The target is bacterial 2,5-dichloro-2,5-cyclohexadiene-1,4-diol dehydrogenase, modelled with this sequence: MARFSGKVALVTGGTSGIGRATAVAFAKEGAQVVVSGRREKEGLAVIEEIKATGGTAIFVQADVAKEADVKRLVEETAAKFGRLDVAFNNAGVESVGPVTEVTEAEYRRVFDINVWGVLASMKYEIPVMLKTGGGAIINTSSVGGTSA

The starting design is a 76-residue minibinder: DEDELFERILELLEEADEPSEDFKDLQAELQGREDDDDEAREAAEEIFDKLPNEPRIESWYVFLGDIPIVIVVVKR

Modelled complex:
Amino acid sequence: MARFSGKVALVTGGTSGIGRATAVAFAKEGAQVVVSGRREKEGLAVIEEIKATGGTAIFVQADVAKEADVKRLVEETAAKFGRLDVAFNNAGVESVGPVTEVTEAEYRRVFDINVWGVLASMKYEIPVMLKTGGGAIINTSSVGGTSA
Amino acid sequence: DEDELFERILELLEEADEPSEDFKDLQAELQGREDDDDEAREAAEEIFDKLPNEPRIESWYVFLGDIPIVIVVVKR
């Protein structure tokens, strides 16, 4: 049963790890998927993987740390597929080193970048969802910016 | 693992389109666990404080292992 038939899913950080797995899984469940990431070659490989299983996906290169890229990414998603039902906001900045060695300023910097990326994404995602029947946003990139 | 995460995401997304009593019970259970990780709670609260004042929006956070996840639902 295709649980997401007729749904549109946007996955940032979708070129590797859980983001890639999530994008592939949404496509297998019938969603039209927009995969985003910084590296086009890796993104296109994910698109080919999805197409090989009969799924529908496009890649949009974007850096979620840049608000203009996020705006464009969401606008292209809406323009291509006419709606946005799921946003999986998975891109972020990884912390460096153990928490015992991280300064408060460096911790705050990583935290602010990751939180801002989520907020900037939702700034454009929420209005589209309000206009196209609602949706759900899953944010994995915004919290716990340090390893412990 | 990633497979369990995806199955959970699917369950939450299906319930988020029409929230149910089971969904609210999950929120309450996960809210109780948030008291054990001040960093995750702080990050989630920063996000919640900046969401638009829109009655169709609900938000909460959950943990998958050590990974906090912030969920925002825009109701129909």
């Amino acid at each position: 049963m295709a649980r997401f038939s007729g749904k549109v899913a946007l996955v940032t950080g979708g070129t590797s790890g859980i983001g890639r797995a999530t994008a592939v899984a949404f496509a297998k469940e019938g969603a039209q998927v927009v995969v985003s990431g910084r590296r086009e070659k890796e993104g296109l490989a994910v698109i080919e993987e999805i197409k090989a299983t009969g799924g529908t996906a496009i890649f949009v290169q974007a850096d979620v740390a840049k608000e203009a890229d996020v705006k464009r990414l969401v606008e292209e998603t809406a323009a291509k597929f006419g709606r946005l039902d799921v946003a999986f906001n998975n891109a972020g900045v990884e912390s460096v080193g153990p928490v015992t060695e991280v300064t408060e300023a460096e911790y705050r910097r990583v935290f602010d970048i990751n939180v801002w990326g989520v907020l900037a994404s939702m700034k454009y995602e929420i209005p589209v969802m309000l206009k196209t029947g609602g949706g759900a946003i899953i944010n994995t990139s915004s919290v716990g910016g340090t390893s412990a | 693992d990633e497979d369990e995460l995806f199955e959970r995401i699917l369950e939450l997304l299906e319930e988020a389109d029409e929230p149910s009593e089971d969904f609210k019970d999950l929120q309450a259970e996960l809210q109780g666990r948030e008291d054990d990780d001040d960093e995750a709670r702080e990050a989630a609260e920063e996000i919640f404080d900046k969401l638009p004042n829109e009655p169709r929006i609900e938000s909460w956070y959950v943990f998958l292992g050590d990974i906090p996840i912030v969920i925002v639902v825009v109701k129909r």

The site is a largely hydrophobic surface of target helices and strands. Binder helix 1 lies near target Ile18 and Phe26, helix 3 runs from target Tyr107 to Leu119, and strand 2 pairs with the target backbone from Gly135 to Asn139. All structures, gains, losses and ties described here are computed estimates, not measurements. Each mutant is built on and compared with the template, the best design so far.

## Mutant 1: Ile47Leu + Leu51Ile

Ile47, in helix 3, contacts target Val118 and Leu119, while Leu51, in the next loop, meets target Met122. Following these swaps, the binder is predicted to bind more weakly.

Leu47 adds target Val115 and Ser141, and Ile51 keeps its partner, but binder Pro52, Glu54 and Arg56 lose contacts at target Ile126 and Leu130. The altered branching may displace this loop.

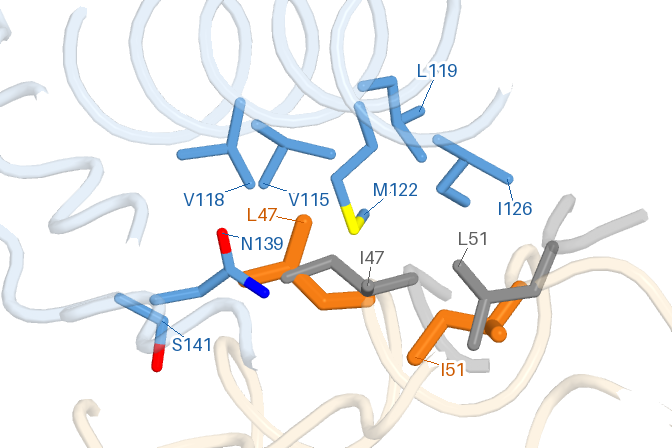
Ile47Leu + Leu51Ile near target Val118, Leu119 and Met122, with old side chains gray, new ones orange and target residues blue. The close-ups each come from a single predicted structure, whose polar contacts are dashed; the text goes by what most predictions agree on, which may be fewer bonds.

## Mutant 2: Lys50Ile

Lys50, in helix 3, rests against target Leu119. In this binder, the swap reduces predicted binding.

Ile50 still reaches target Leu119, but the same loop contacts disappear. A hydrophobic side chain is apparently not enough to help here.

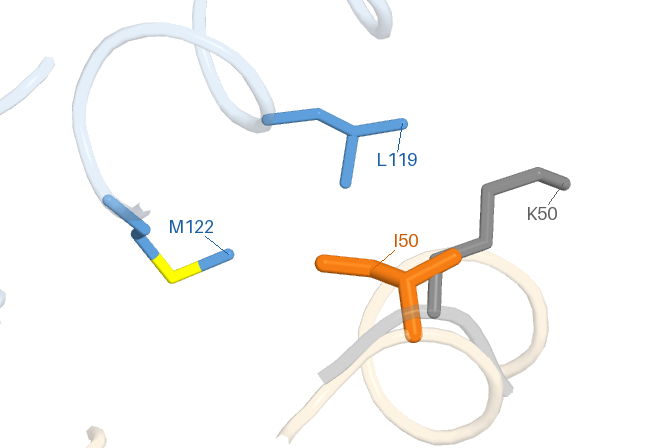
Lys50Ile beside target Leu119 and Met122.

## Mutant 3: Leu64Gly + Pro68Ser

Leu64, in strand 1, has no lasting target contact, and Pro68, in strand 2, touches target Val143. The predicted binding outlook is strongly negative.

The binder can no longer be placed reliably. Both swaps add backbone flexibility, which may unsettle the strands.

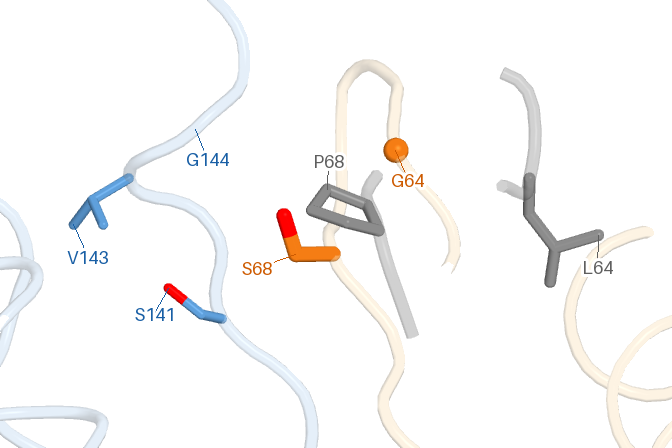
Leu64Gly + Pro68Ser, with target Ser141, Val143 and Gly144.

## Mutant 4: Val74Trp

Val74, in strand 2, nestles among target Ile126, Met129, Leu130 and Gly134 and pairs with the target's Gly135 backbone. This swap within the binding region strongly disfavors modelled binding.

No dependable binding arrangement emerges. Tryptophan is probably too large for the space valine fills.

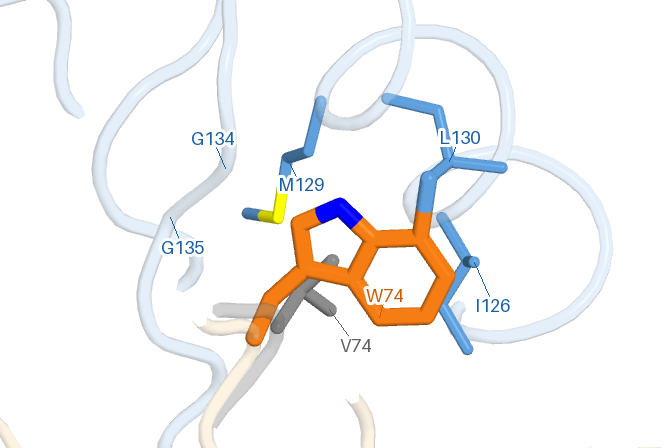
Val74Trp among target Ile126, Met129 and Leu130.

## Mutant 5: Glu39Gln + Lys50Gln

In helix 3, Glu39 touches target Tyr107 and Lys50 touches target Leu119. In the model, this mutant looks like a worse binder than the template.

Both contacts persist, and Gln39 adds target Phe111 and Val143. However, the binder shifts and again loses loop contacts at target Ile126 and Leu130. Removing either charge could be responsible.

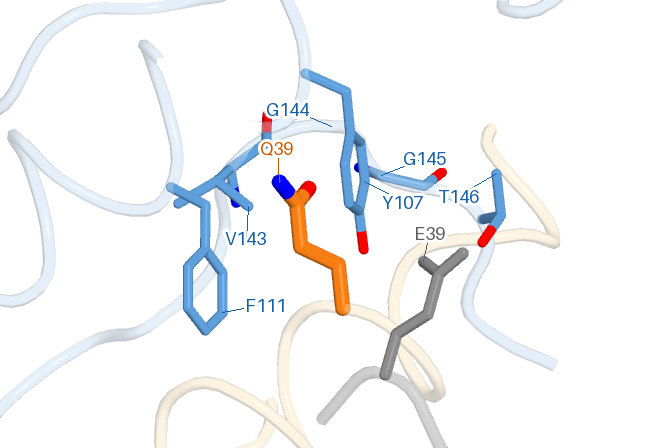
Glu39Gln near target Tyr107, Phe111 and Val143.

## Mutant 6: Ser20Ile

Ser20 sits in a loop, without steady target contact. Following the swap, the binder is expected to bind more weakly.

Ile20 finds no partner either, and binder Leu10 loses target Phe26. Any effect is probably indirect.

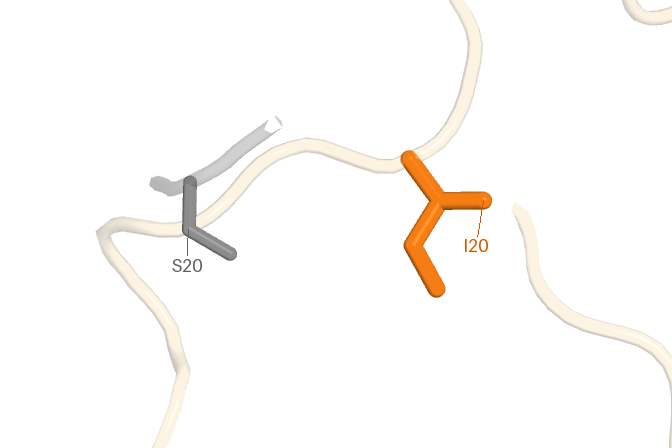
Ser20Ile, with the old binder laid onto the new pose and no target residue close enough to draw.

## Mutant 7: Phe6Ala + Pro68Ser

Phe6, in helix 1, lies against target Ala25 and Phe26, and Pro68 touches target Val143. In this binder, the pair boosts predicted binding and becomes the template.

Ala6 meets target Ala21 and Thr22, while the Ser68 backbone hydrogen-bonds to target Ser141 and Ser142. Alanine may let the helix settle, and serine supplies the backbone NH that proline lacks, though neither swap is tested alone. Leu64Gly now seems the likelier cause of mutant 3's decline.

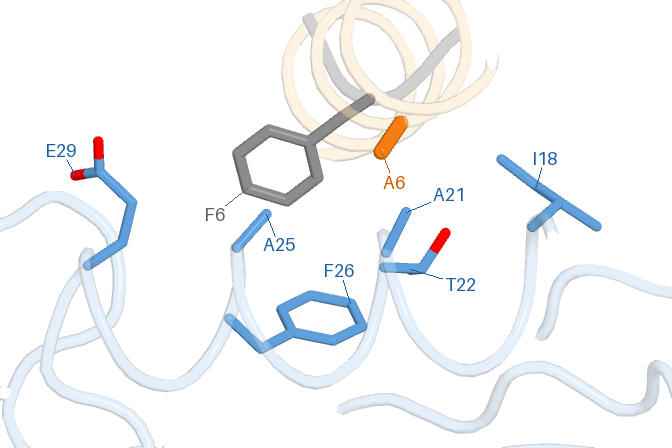
Phe6Ala facing target Ala21, Thr22, Ala25 and Phe26.

## Mutant 8: Ile71Leu

Ile71, in strand 2, only grazes target Ile137 and Ile138. The computed binding outlook is positive, and the swap is carried forward.

Leu71 makes equally little contact, but binder Ser68 gains a side-chain hydrogen bond to target Ser141. A subtle adjustment of the strand may explain the gain.

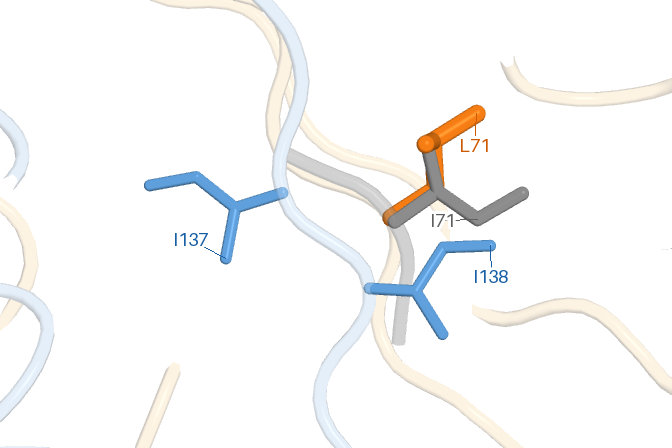
Ile71Leu beside target Ile137 and Ile138.

## Mutant 9: Glu2Trp + Leu10Tyr

In helix 1, Glu2 touches target Gly17, and Leu10 contacts target Arg3, Phe4, Ala25, Phe26 and Glu29. Together, these swaps strongly disfavor predicted binding.

Trp2 adds target Ile18. Tyr10 hydrogen-bonds to target Arg3 and Glu29 but leaves Ala25 and Phe26, and binder Ala6, Ile9 and Leu13 also lose contacts. The bulkier rings may lift the helix from its hydrophobic bed.

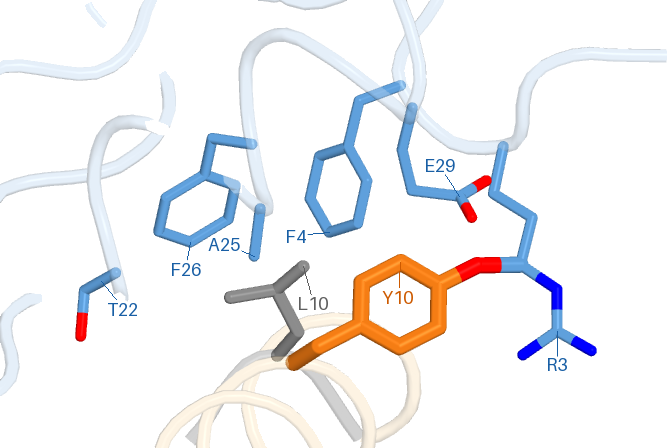
Leu10Tyr near target Arg3, Phe4, Phe26 and Glu29.

## Mutant 10: Val70Gln

Val70, in strand 2, hydrogen-bonds through its backbone to target Asn139. This mutant is modelled as a worse binder than the template.

Gln70 keeps the backbone pairing and bonds to target Asn139 through its side chain, but helix 3 loses contacts with target Val115 and Ser141. The longer side chain may nudge that helix.

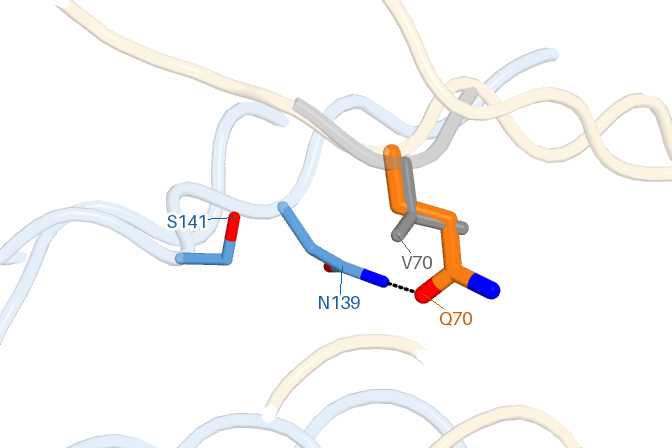
Val70Gln near target Asn139 and Ser141.

## Mutant 11: Ala43Gln + Lys50Phe

In helix 3, Ala43 contacts target Phe111 and Ser141, and Lys50 contacts target Leu119. Following these swaps, the binder is predicted to bind about as strongly as before, so the template stays.

Gln43 hydrogen-bonds to the target backbone at Thr140 and Ser142, and Phe50 adds target Met122 and Lys123. Losses elsewhere, including binder Ile47's contact with target Leu119, may offset these gains.

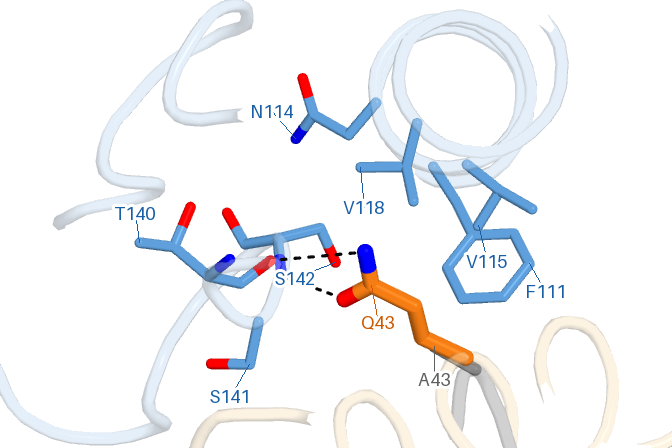
Ala43Gln near target Phe111, Val115, Thr140 and Ser142.

## Mutant 12: Leu13Ile + Asp17Leu

In helix 1, Leu13 sits among target Phe4, Phe26, Val86, Ala136 and Ile138, while Asp17 forms a salt bridge with target Lys7. In this binder, the pair boosts computed binding and becomes the template.

Ile13 keeps the same partners, and Leu17 trades the salt bridge for packing against target Phe4 and Gly135. Extending the hydrophobic face plausibly helps, although the two swaps cannot be separated.

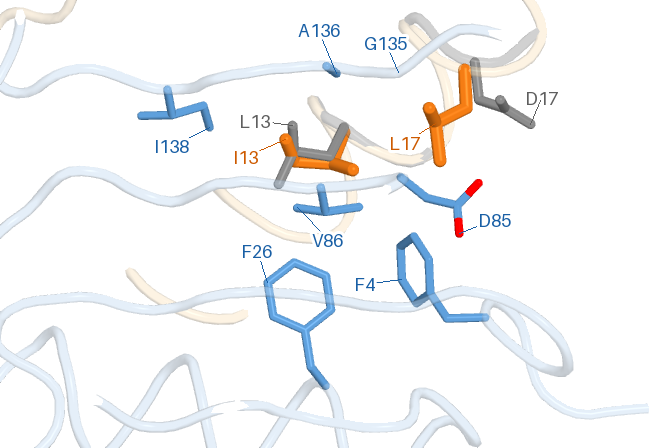
Leu13Ile + Asp17Leu against target Phe4, Phe26, Val86 and Gly135.

## Mutant 13: Leu5Val

Leu5, in helix 1, touches target Ile18. The predicted binding outlook is neutral, and the template keeps leucine.

Val5 retains that contact, though binder Ile9 loses it. A smaller aliphatic side chain seems sufficient here.

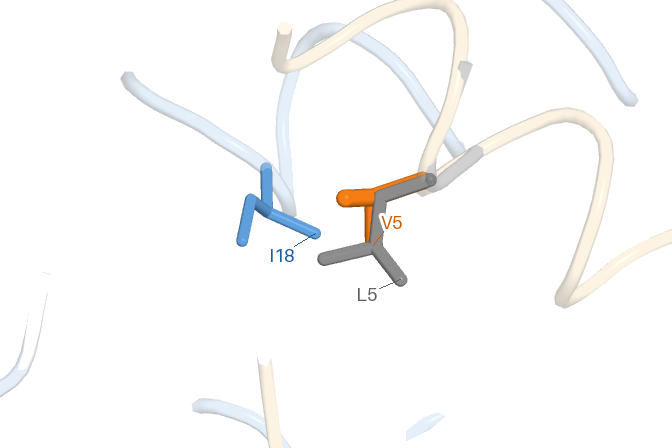
Leu5Val beside target Ile18.

## Mutant 14: Glu11Ser + Val70Gln

Glu11, in helix 1, only brushes target Arg3, and Val70 pairs with target Asn139. These swaps have a roughly neutral influence on modelled binding and are not kept.

Ser11 remains marginal, Gln70 again bonds to target Asn139, and binder Glu42 loses its salt bridge with target Arg108. The contacts do not explain why this pair fares better than Val70Gln did alone on an earlier template.

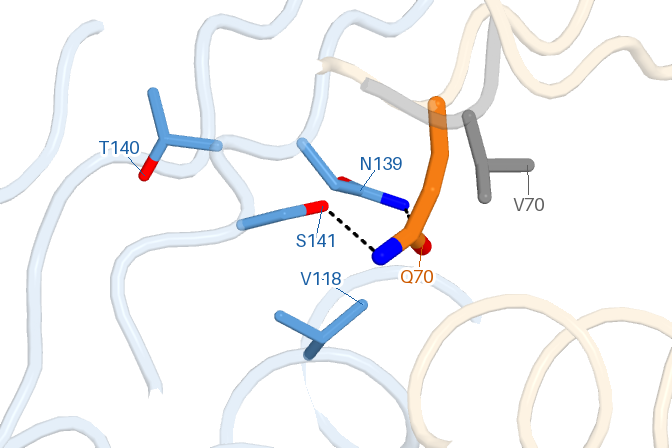
Val70Gln near target Val118, Asn139 and Ser141.

## Mutant 15: Phe63Arg

Phe63, in strand 1, makes no persistent target contact. Computationally, this mutant looks like neither a better nor a worse binder, and the template stands.

Arg63 also stays clear of the target, which may be why a charge is tolerated.

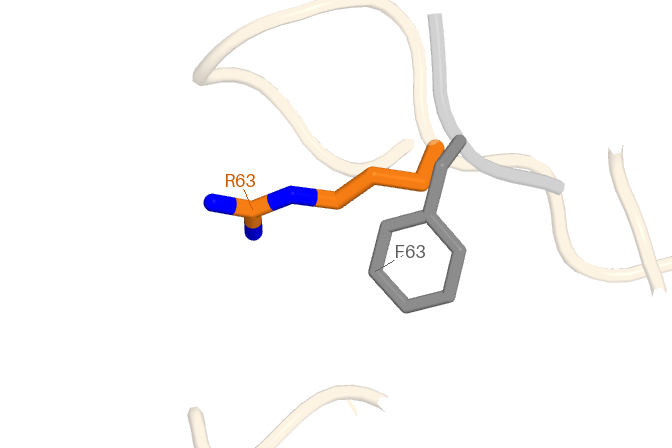
Phe63Arg, with no target residue close enough to draw.

## Mutant 16: Ala44Leu + Val70Gln

Ala44, in helix 3, lightly touches target Ser141, and Val70 pairs with target Asn139. Following these swaps, the binder is predicted to bind far more weakly.

Gln70 keeps the pairing, but Leu44 has no steady partner, and helix 3 loses contacts with target Tyr107, Arg108 and Phe111. Since the other Val70Gln mutants fare better, crowding by Leu44, alone or with Gln70, is a plausible cause.

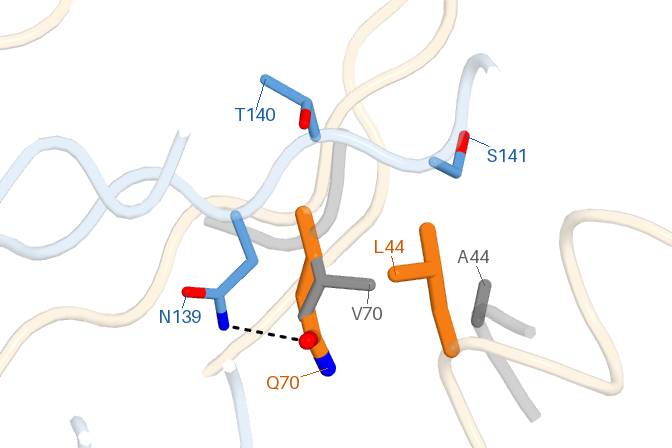
Ala44Leu + Val70Gln near target Asn139, Thr140 and Ser141.

## What the predictions favor

The best design is mutant 12, which carries Phe6Ala + Leu13Ile + Asp17Leu + Pro68Ser + Ile71Leu. It is predicted to bind far better than the starting design, with a confidently modelled interface.

Its sequence is: DEDELAERILELIEEALEPSEDFKDLQAELQGREDDDDEAREAAEEIFDKLPNEPRIESWYVFLGDISIVLVVVKR

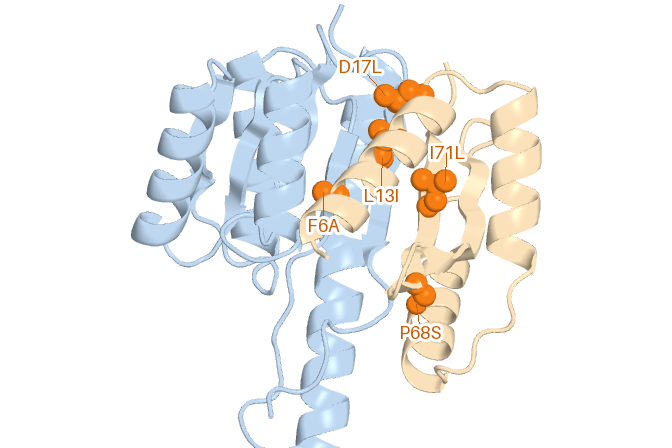
The final complex, with the target pale blue, the binder pale orange and side chains that differ from the start as orange spheres.

The predictions favor an aliphatic face on binder helix 1: small Ala6 against target Ala21 and Thr22, and Ile9, Leu10, Ile13 and Leu17 over the patch around target Phe4, Phe26 and Ile138. Helix 3 sets Ala43 against target Phe111 and Ile47 against target Val118 and Leu119. Binder Glu14 and Glu42 supply acidic partners for target Arg3 and Arg108.

Strand 2 pairs with the target backbone through Ser68, Val70, Val72 and Val74. Its best version has a backbone NH at 68, leucine at 71 and a compact hydrophobic side chain at 74.

The predictions argue against tryptophan at binder position 74, isoleucine at 20 or 50, and glutamine at 70. They also disfavor Glu2Trp + Leu10Tyr, Ile47Leu + Leu51Ile, Glu39Gln + Lys50Gln and the pairs containing Leu64Gly or Ala44Leu. New local contacts tend not to pay when packing elsewhere is lost.